The target was a DUF2922 domain-containing protein from Lachnospiraceae.

Target sequence: MEITKRSLVLVFGTPAGKEETITISNPGESLEGTQIKAVMDTVLATGAVGEKSAVDSIVGAKYVIQQVDEVNLEQA

Starting nanobody, numbered sequentially like the target: QVQLVESGGGSVQPGGSLRLSCVVSGYTLSAYAMGWFRQVPGKGLEWVSGILTSKGRAYYADSVKGRFTISQDNAKNTVYLQMNSLKPEDTAMYYCAALHMRYSPRVLDLYWGKGTQVTVSS

A model of the two together, with the target as the first chain:
Amino acid sequence: MEITKRSLVLVFGTPAGKEETITISNPGESLEGTQIKAVMDTVLATGAVGEKSAVDSIVGAKYVIQQVDEVNLEQA
Amino acid sequence: QVQLVESGGGSVQPGGSLRLSCVVSGYTLSAYAMGWFRQVPGKGLEWVSGILTSKGRAYYADSVKGRFTISQDNAKNTVYLQMNSLKPEDTAMYYCAALHMRYSPRVLDLYWGKGTQVTVSS
Repeated sequence: MEITKRSLVLVFGTPAGKEETITISNPGESLEGTQIKAVMDTVLATGAVGEKSAVDSIVGAKYVIQQVDEVNLEQA
Repeated sequence: QVQLVESGGGSVQPGGSLRLSCVVSGYTLSAYAMGWFRQVPGKGLEWVSGILTSKGRAYYADSVKGRFTISQDNAKNTVYLQMNSLKPEDTAMYYCAALHMRYSPRVLDLYWGKGTQVTVSS
């Protein structure tokens, strides 16, 4: 059984009612909800998300985990 | 390995000033944004100030506007937080953080420093 890839996906809303995401690819150990909220607040305050539209609201945040379970081809 | 090291914390009286430094090491890729956060024990983390390092644009929480100034020195890979007119309410552990663009503006790495204590008391 091999290493899980773990990402933190931050989900924001735009004025047009669409969602935009930013992925933190190296979240390390689990961030607390307050740390995640503080990062998302910074993104809103700076307006630095996306190429086309500034985001104006927070929708949520989630961890996305990939786990790899190797199959034993020699099992009896 | 990317590391962020804060310094410049200490104890001051109300109305005093301190300057925090955050030195970034481990690579020279352009950071997307850097910022300062603070935490009082037992409370949540609060955003204080941020800077878009590619544009040099600074942003502040309402609670610190007019008193704190964030700046950068790219030659030294350092971000500063000048804190003036300090109040007892500013007492907290102050953390530097960096968002670094990995592949695109939508996929970032987040790095944190270990923190530096600021205490404002009479």

All structures and outcomes described here were computed, and none was tested experimentally.

## Mutant 1: D109Y

The CDR3 replacement D109Y was predicted to impair binding. In the parent, the best design at that point, D109 hydrogen-bonded to target S25 and lay against target N26. The mutant could not be placed reliably, perhaps because this loop favored a small acidic partner over a ring.

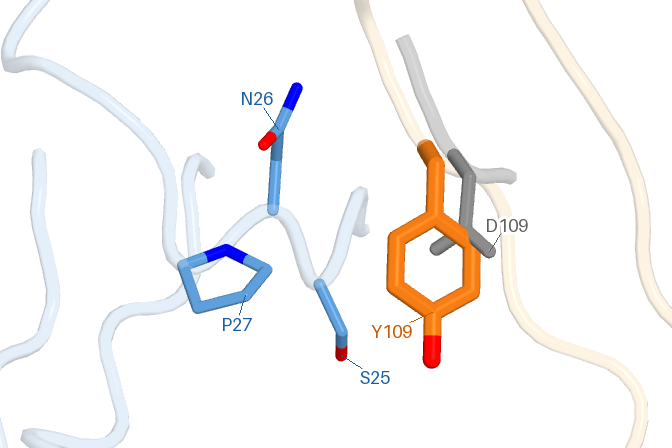
D109Y beside target S25, N26 and P27, with the old side chain gray, the new one orange and target residues blue. These views use one predicted model apiece and draw its polar contacts as dashes; the text follows the consensus of the predictions, so the two can differ.

## Mutant 2: L110N

Predicted affinity fell with L110N in CDR3. The backbone of L110 had hydrogen-bonded to target N26, whereas the mutant had no dependable pose. Asparagine could in principle make the same bond, suggesting that the hydrophobic side chain also mattered.

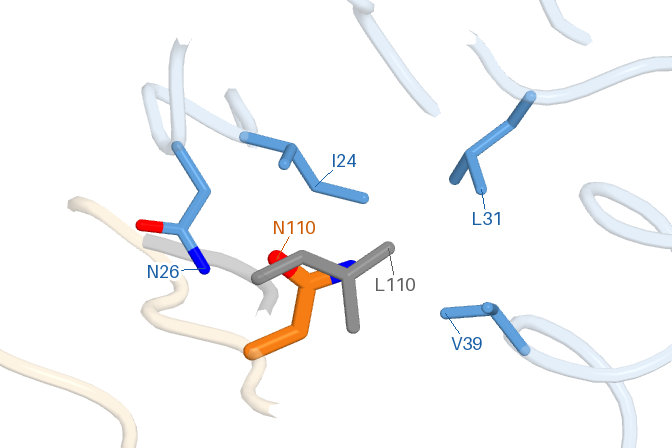
L110N near target I24, N26, L31 and V39.

## Mutant 3: Y32D, L108F, D109N, Y111P

Combining Y32D in CDR1 with L108F, D109N and Y111P in CDR3 was predicted to be deleterious. Y32 had hydrogen-bonded to the backbone of target A48, while L108 rested on target I22 and paired backbones with target T23 and S25. The mutant's placement was uncertain, and no single replacement could be blamed.

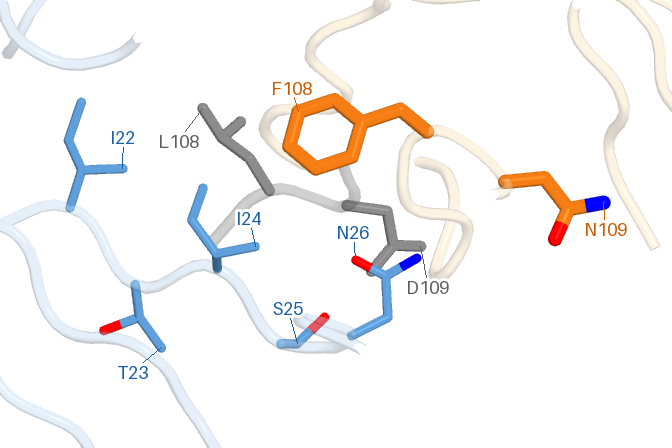
L108F and D109N, overlaid on the parent's pose, near target I22 through N26.

## Mutant 4: L29S, M34V, R106H, V107E

Together, L29S, M34V, R106H and V107E were predicted to be neutral, and the parent was retained. The CDR1 positions made no lasting contact. In CDR3, H106 kept the backbone bond to target T23 but lost arginine's salt bridge to target E20 and bond to T21. Binder E107 and R102 engaged target S25 as D109 released it, so gains may have offset losses.

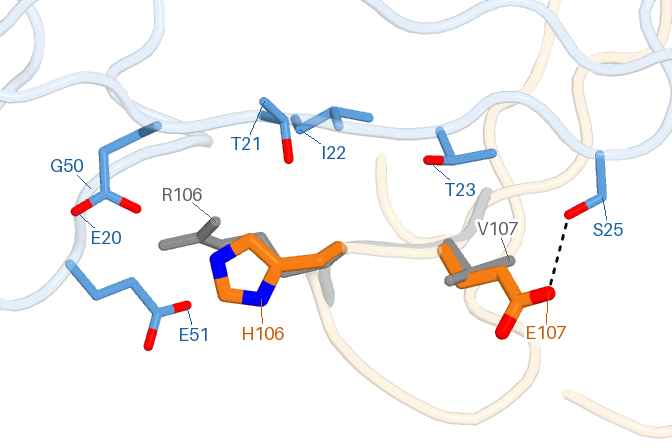
R106H and V107E near target E20, T21, T23, S25 and E51.

## Mutant 5: Y59S

Y59S in CDR2 was predicted to improve binding and was carried forward. Tyrosine had covered target A45 and T46, hydrogen-bonding to the T46 backbone. Serine instead touched A45 and bonded to its backbone. A short hydroxyl side chain may have fitted this helix end more comfortably.

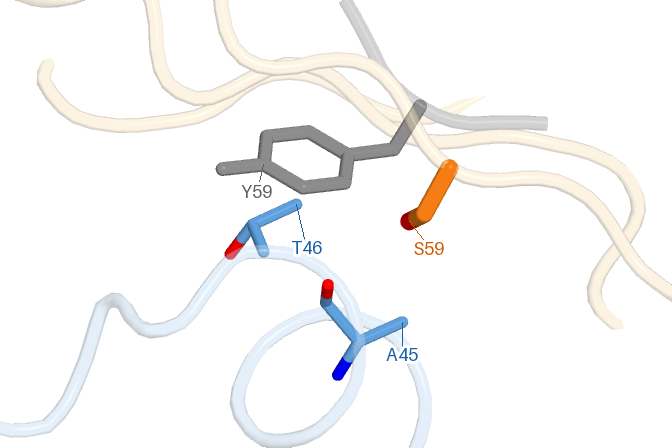
Y59S beside target A45 and T46.

## Mutant 6: A33L, T53V, Y103G, L108Y

Predicted affinity rose with A33L, T53V, Y103G and L108Y, and this mutant became the parent. In CDR1, A33 had only grazed the target, whereas L33 reached target T42, V43, T46 and A48. Y108 preserved leucine's contacts, and positions 53 and 103 stayed off the interface. Added hydrophobic burial at 33 was a plausible explanation, although that replacement was not tested alone.

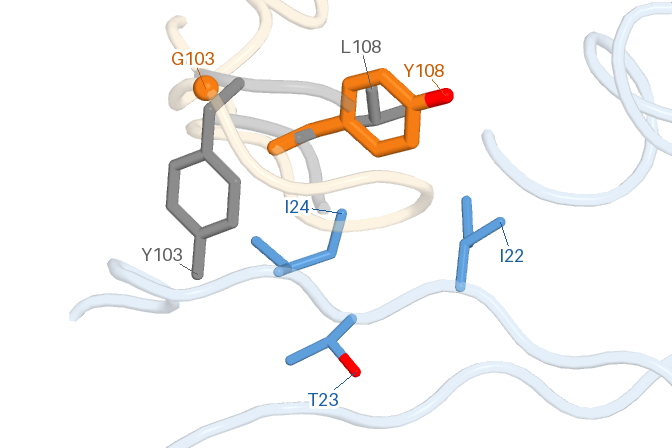
L108Y and Y103G, with target I22, T23 and I24.

## Mutant 7: Y32L, R57L, V107H, Y108M

The set Y32L, R57L, V107H and Y108M was predicted to be strongly deleterious. Leucines at 32 and at 57 in CDR2 could not supply the former hydrogen bonds to the backbones of target A48 and T46. M108 also lost a bond to target S25. New packing on target T23 and I24 apparently did not compensate.

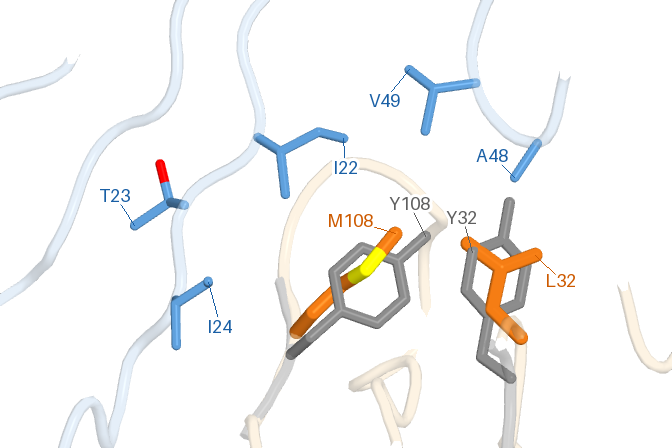
Y108M and Y32L near target I22, T23, I24, A48 and V49.

## Mutant 8: Y32F, L33G, R106K, V107I

Predicted affinity fell sharply with Y32F, L33G, R106K and V107I. F32 still touched target A48 but lacked the hydrogen-bonding hydroxyl, and G33 gave up all of leucine's packing. K106 kept the salt bridge to target E20 but not that to E51, while I107, like valine, hardly engaged. Any of these losses could have contributed.

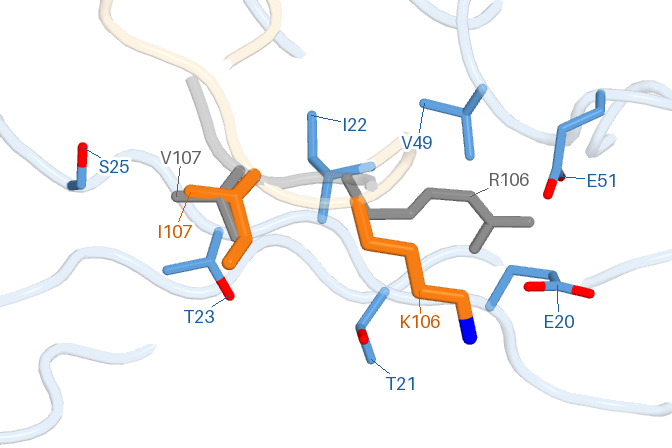
R106K and V107I near target E20 through T23, S25 and E51.

## Mutant 9: L52H, R106T, V107I, Y108W

L52H, R106T, V107I and Y108W were together predicted to impair binding. H52 in CDR2 still touched target A48, and W108 still met target I22, but T106 retained only the backbone bond to target T23. Unchanged binder Y32 and R57 also lost their hold on target A48 and T46, suggesting a disturbance beyond CDR3.

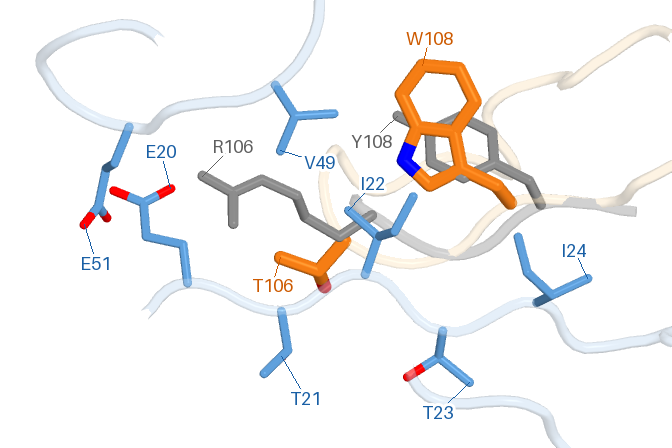
Y108W and R106T near target E20 through I24 and E51.

## Mutant 10: R106S, L110V

Pairing R106S with L110V lowered predicted affinity. Serine preserved the backbone bond to target T23 but could not form salt bridges with target E20 and E51. The shorter V110 touched target I24 instead of V39. Since R106 had been dispensable in mutant 4, its loss was not necessarily the cause.

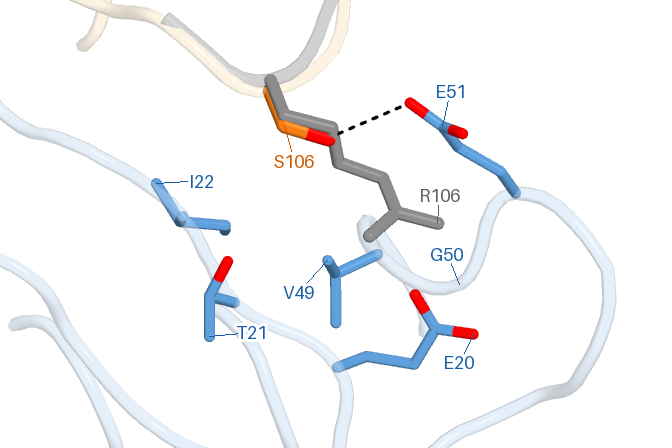
R106S near target E20, T21, I22 and E51.

## Mutant 11: D109E, L110H

D109E with L110H was predicted to impair binding severely. The longer E109 lost the hydrogen bond to target S25. H110 left target V39 for I24, N26, P27 and L31, while framework L45 and W47 lost contacts with the target helix. Histidine's additional contacts may have come at the cost of a poorer overall fit.

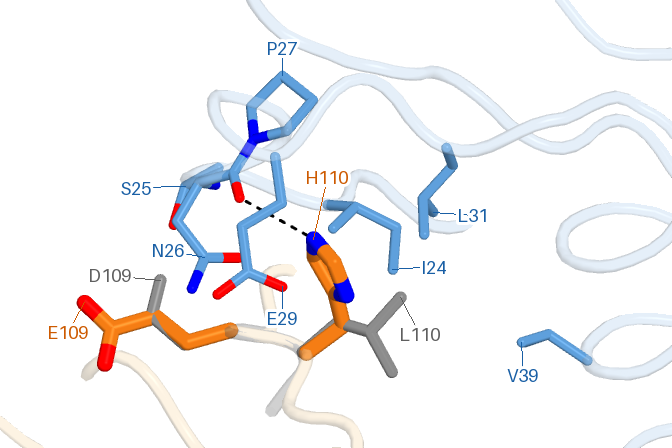
L110H and D109E near target I24 through P27, L31 and V39.

## Mutant 12: A31P, V107W

A31P with V107W was predicted to be beneficial, and both replacements entered the parent. V107 had merely brushed target T23 and S25, whereas the broad tryptophan ring lay across both and reached target K5. This coverage of the strand surface was the likelier cause, though P31, which made no stable contact, might have stiffened CDR1.

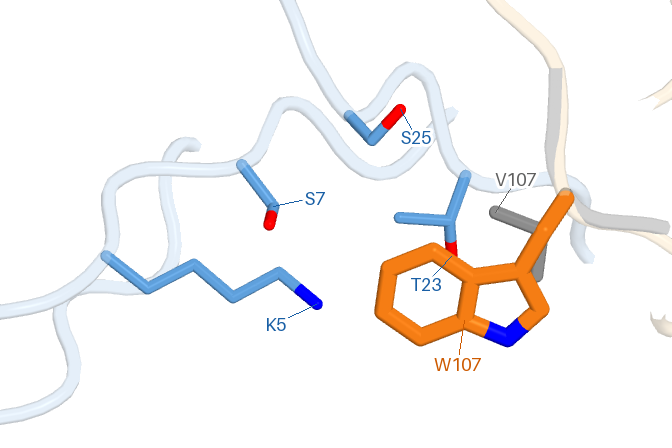
V107W beside target K5, S7, T23 and S25.

## Mutant 13: L29S

On its own, L29S left predicted affinity essentially unchanged and was not adopted. Neither side chain at this CDR1 position engaged the target consistently.

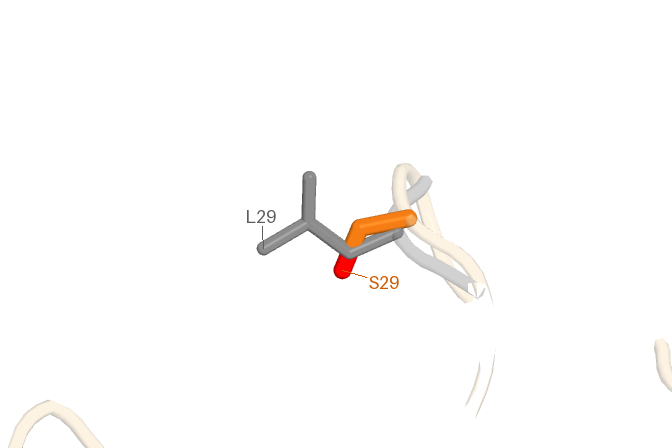
L29S, with no target residue close enough to show.

## Mutant 14: G50I, L52D, R106K, Y108H

Predicted affinity dropped steeply with G50I, L52D, R106K and Y108H, and no reliable pose emerged. Binder G50 had sat near target T42 and T46, and L52 against target A48, so added bulk or charge may have been unwelcome there. Effects at 106 and 108, which had paired with the target strand, could not be separated.

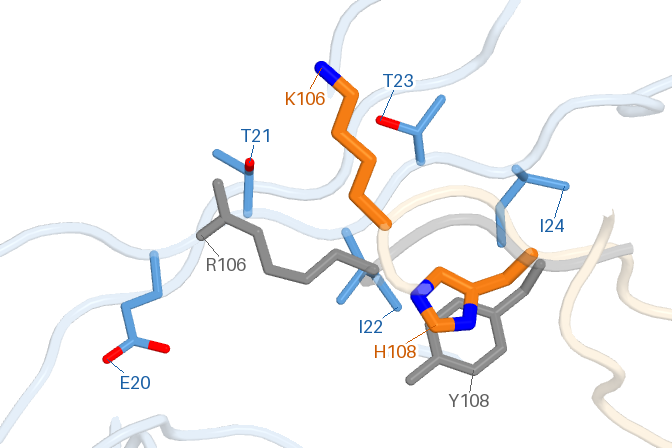
Y108H and R106K, overlaid on the parent's pose, near target E20 through I24.

## Mutant 15: L33T, W107T

The replacements L33T and W107T were predicted to be deleterious. Of leucine's partners, T33 kept only target T46, while T107 lost target K5 and scarcely reached T23 and S25. This supported a role for large side chains at these positions without distinguishing between them.

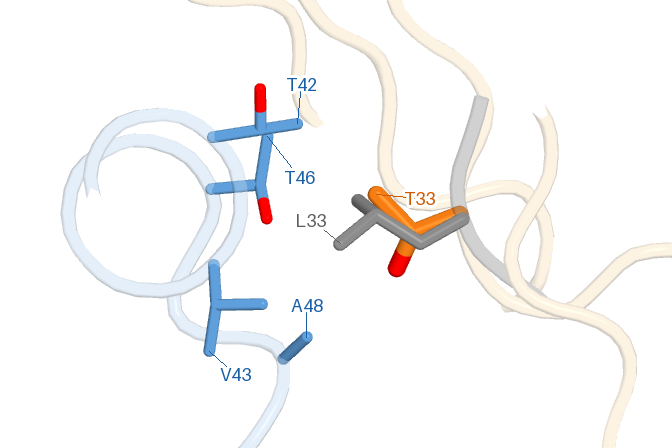
L33T near target T42, V43, T46 and A48.

## Mutant 16: R57H, L110Q

R57H with L110Q produced a large fall in predicted affinity. H57 lost the hydrogen bond to the backbone of target T46. Q110 kept target I24 and N26 but relinquished L31 and V39, and framework W112 also left target L31. A polar amide probably suited this hydrophobic patch poorly.

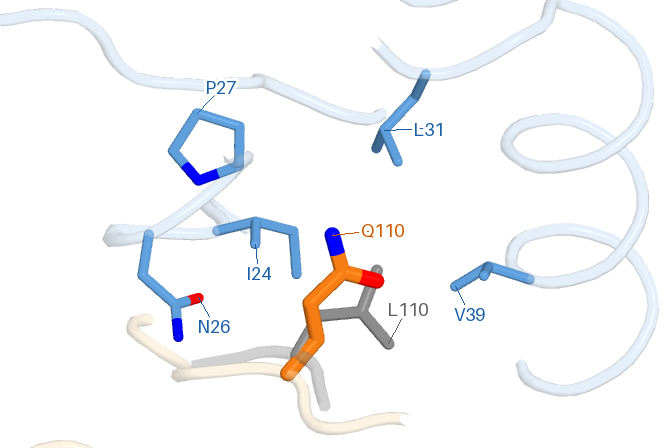
L110Q near target I24, N26, P27, L31 and V39.

## Mutant 17: T28P

T28P in CDR1 was predicted to be neutral, so the parent stood. Neither threonine nor proline made a persistent contact with the target.

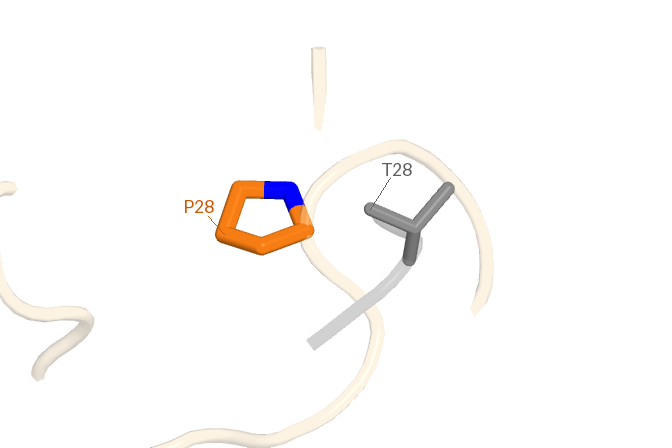
T28P, with no target residue near enough to draw.

## What the predictions favored

The best design was mutant 12, carrying A31P, A33L, T53V, Y59S, Y103G, V107W and L108Y. Its predicted binding was far better than that of the starting nanobody, with moderate confidence in the modelled interface.

Final sequence: QVQLVESGGGSVQPGGSLRLSCVVSGYTLSPYLMGWFRQVPGKGLEWVSGILVSKGRASYADSVKGRFTISQDNAKNTVYLQMNSLKPEDTAMYYCAALHMRGSPRWYDLYWGKGTQVTVSS

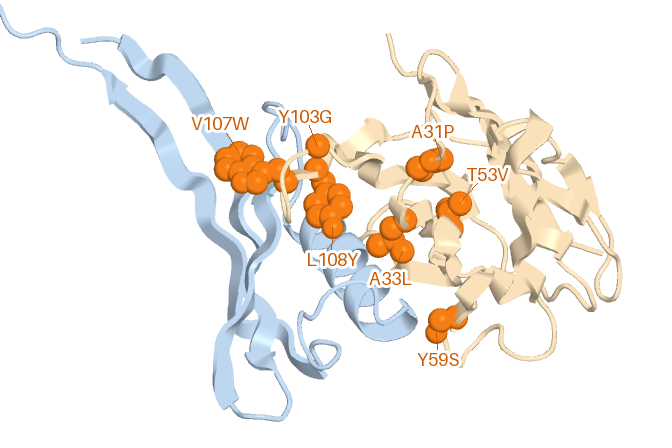
The final complex, with the target pale blue, the binder pale orange and side chains that differ from the start as orange spheres.

The predictions favored a binder that gripped both a strand and a helix of the target. Along the strand, binder positions 106 and 108 paired backbones with target T23 and S25, with Y108 resting on I22 and a large aromatic at 107 covering K5, T23 and S25. The following loop favored aspartate at 109, bonded to target S25, and leucine at 110, against target I24, L31 and V39. The salt bridges of R106 were less clearly needed and were absent from the final model.

On the helix, framework F37, L45, W47 and W112 supplied packing, joined by a sizeable hydrophobic residue at 33. Around the helix end, the predictions favored hydrogen-bond donors for the target backbone: a small serine at 59 for A45, R57 for T46 and Y32 for A48. They argued against removing the donors at 32 and 57, shrinking 33 or 107, replacing D109 or making 110 polar, although much of this evidence came from combined replacements. Changes at binder positions 28 and 29, away from the target, offered no predicted gain.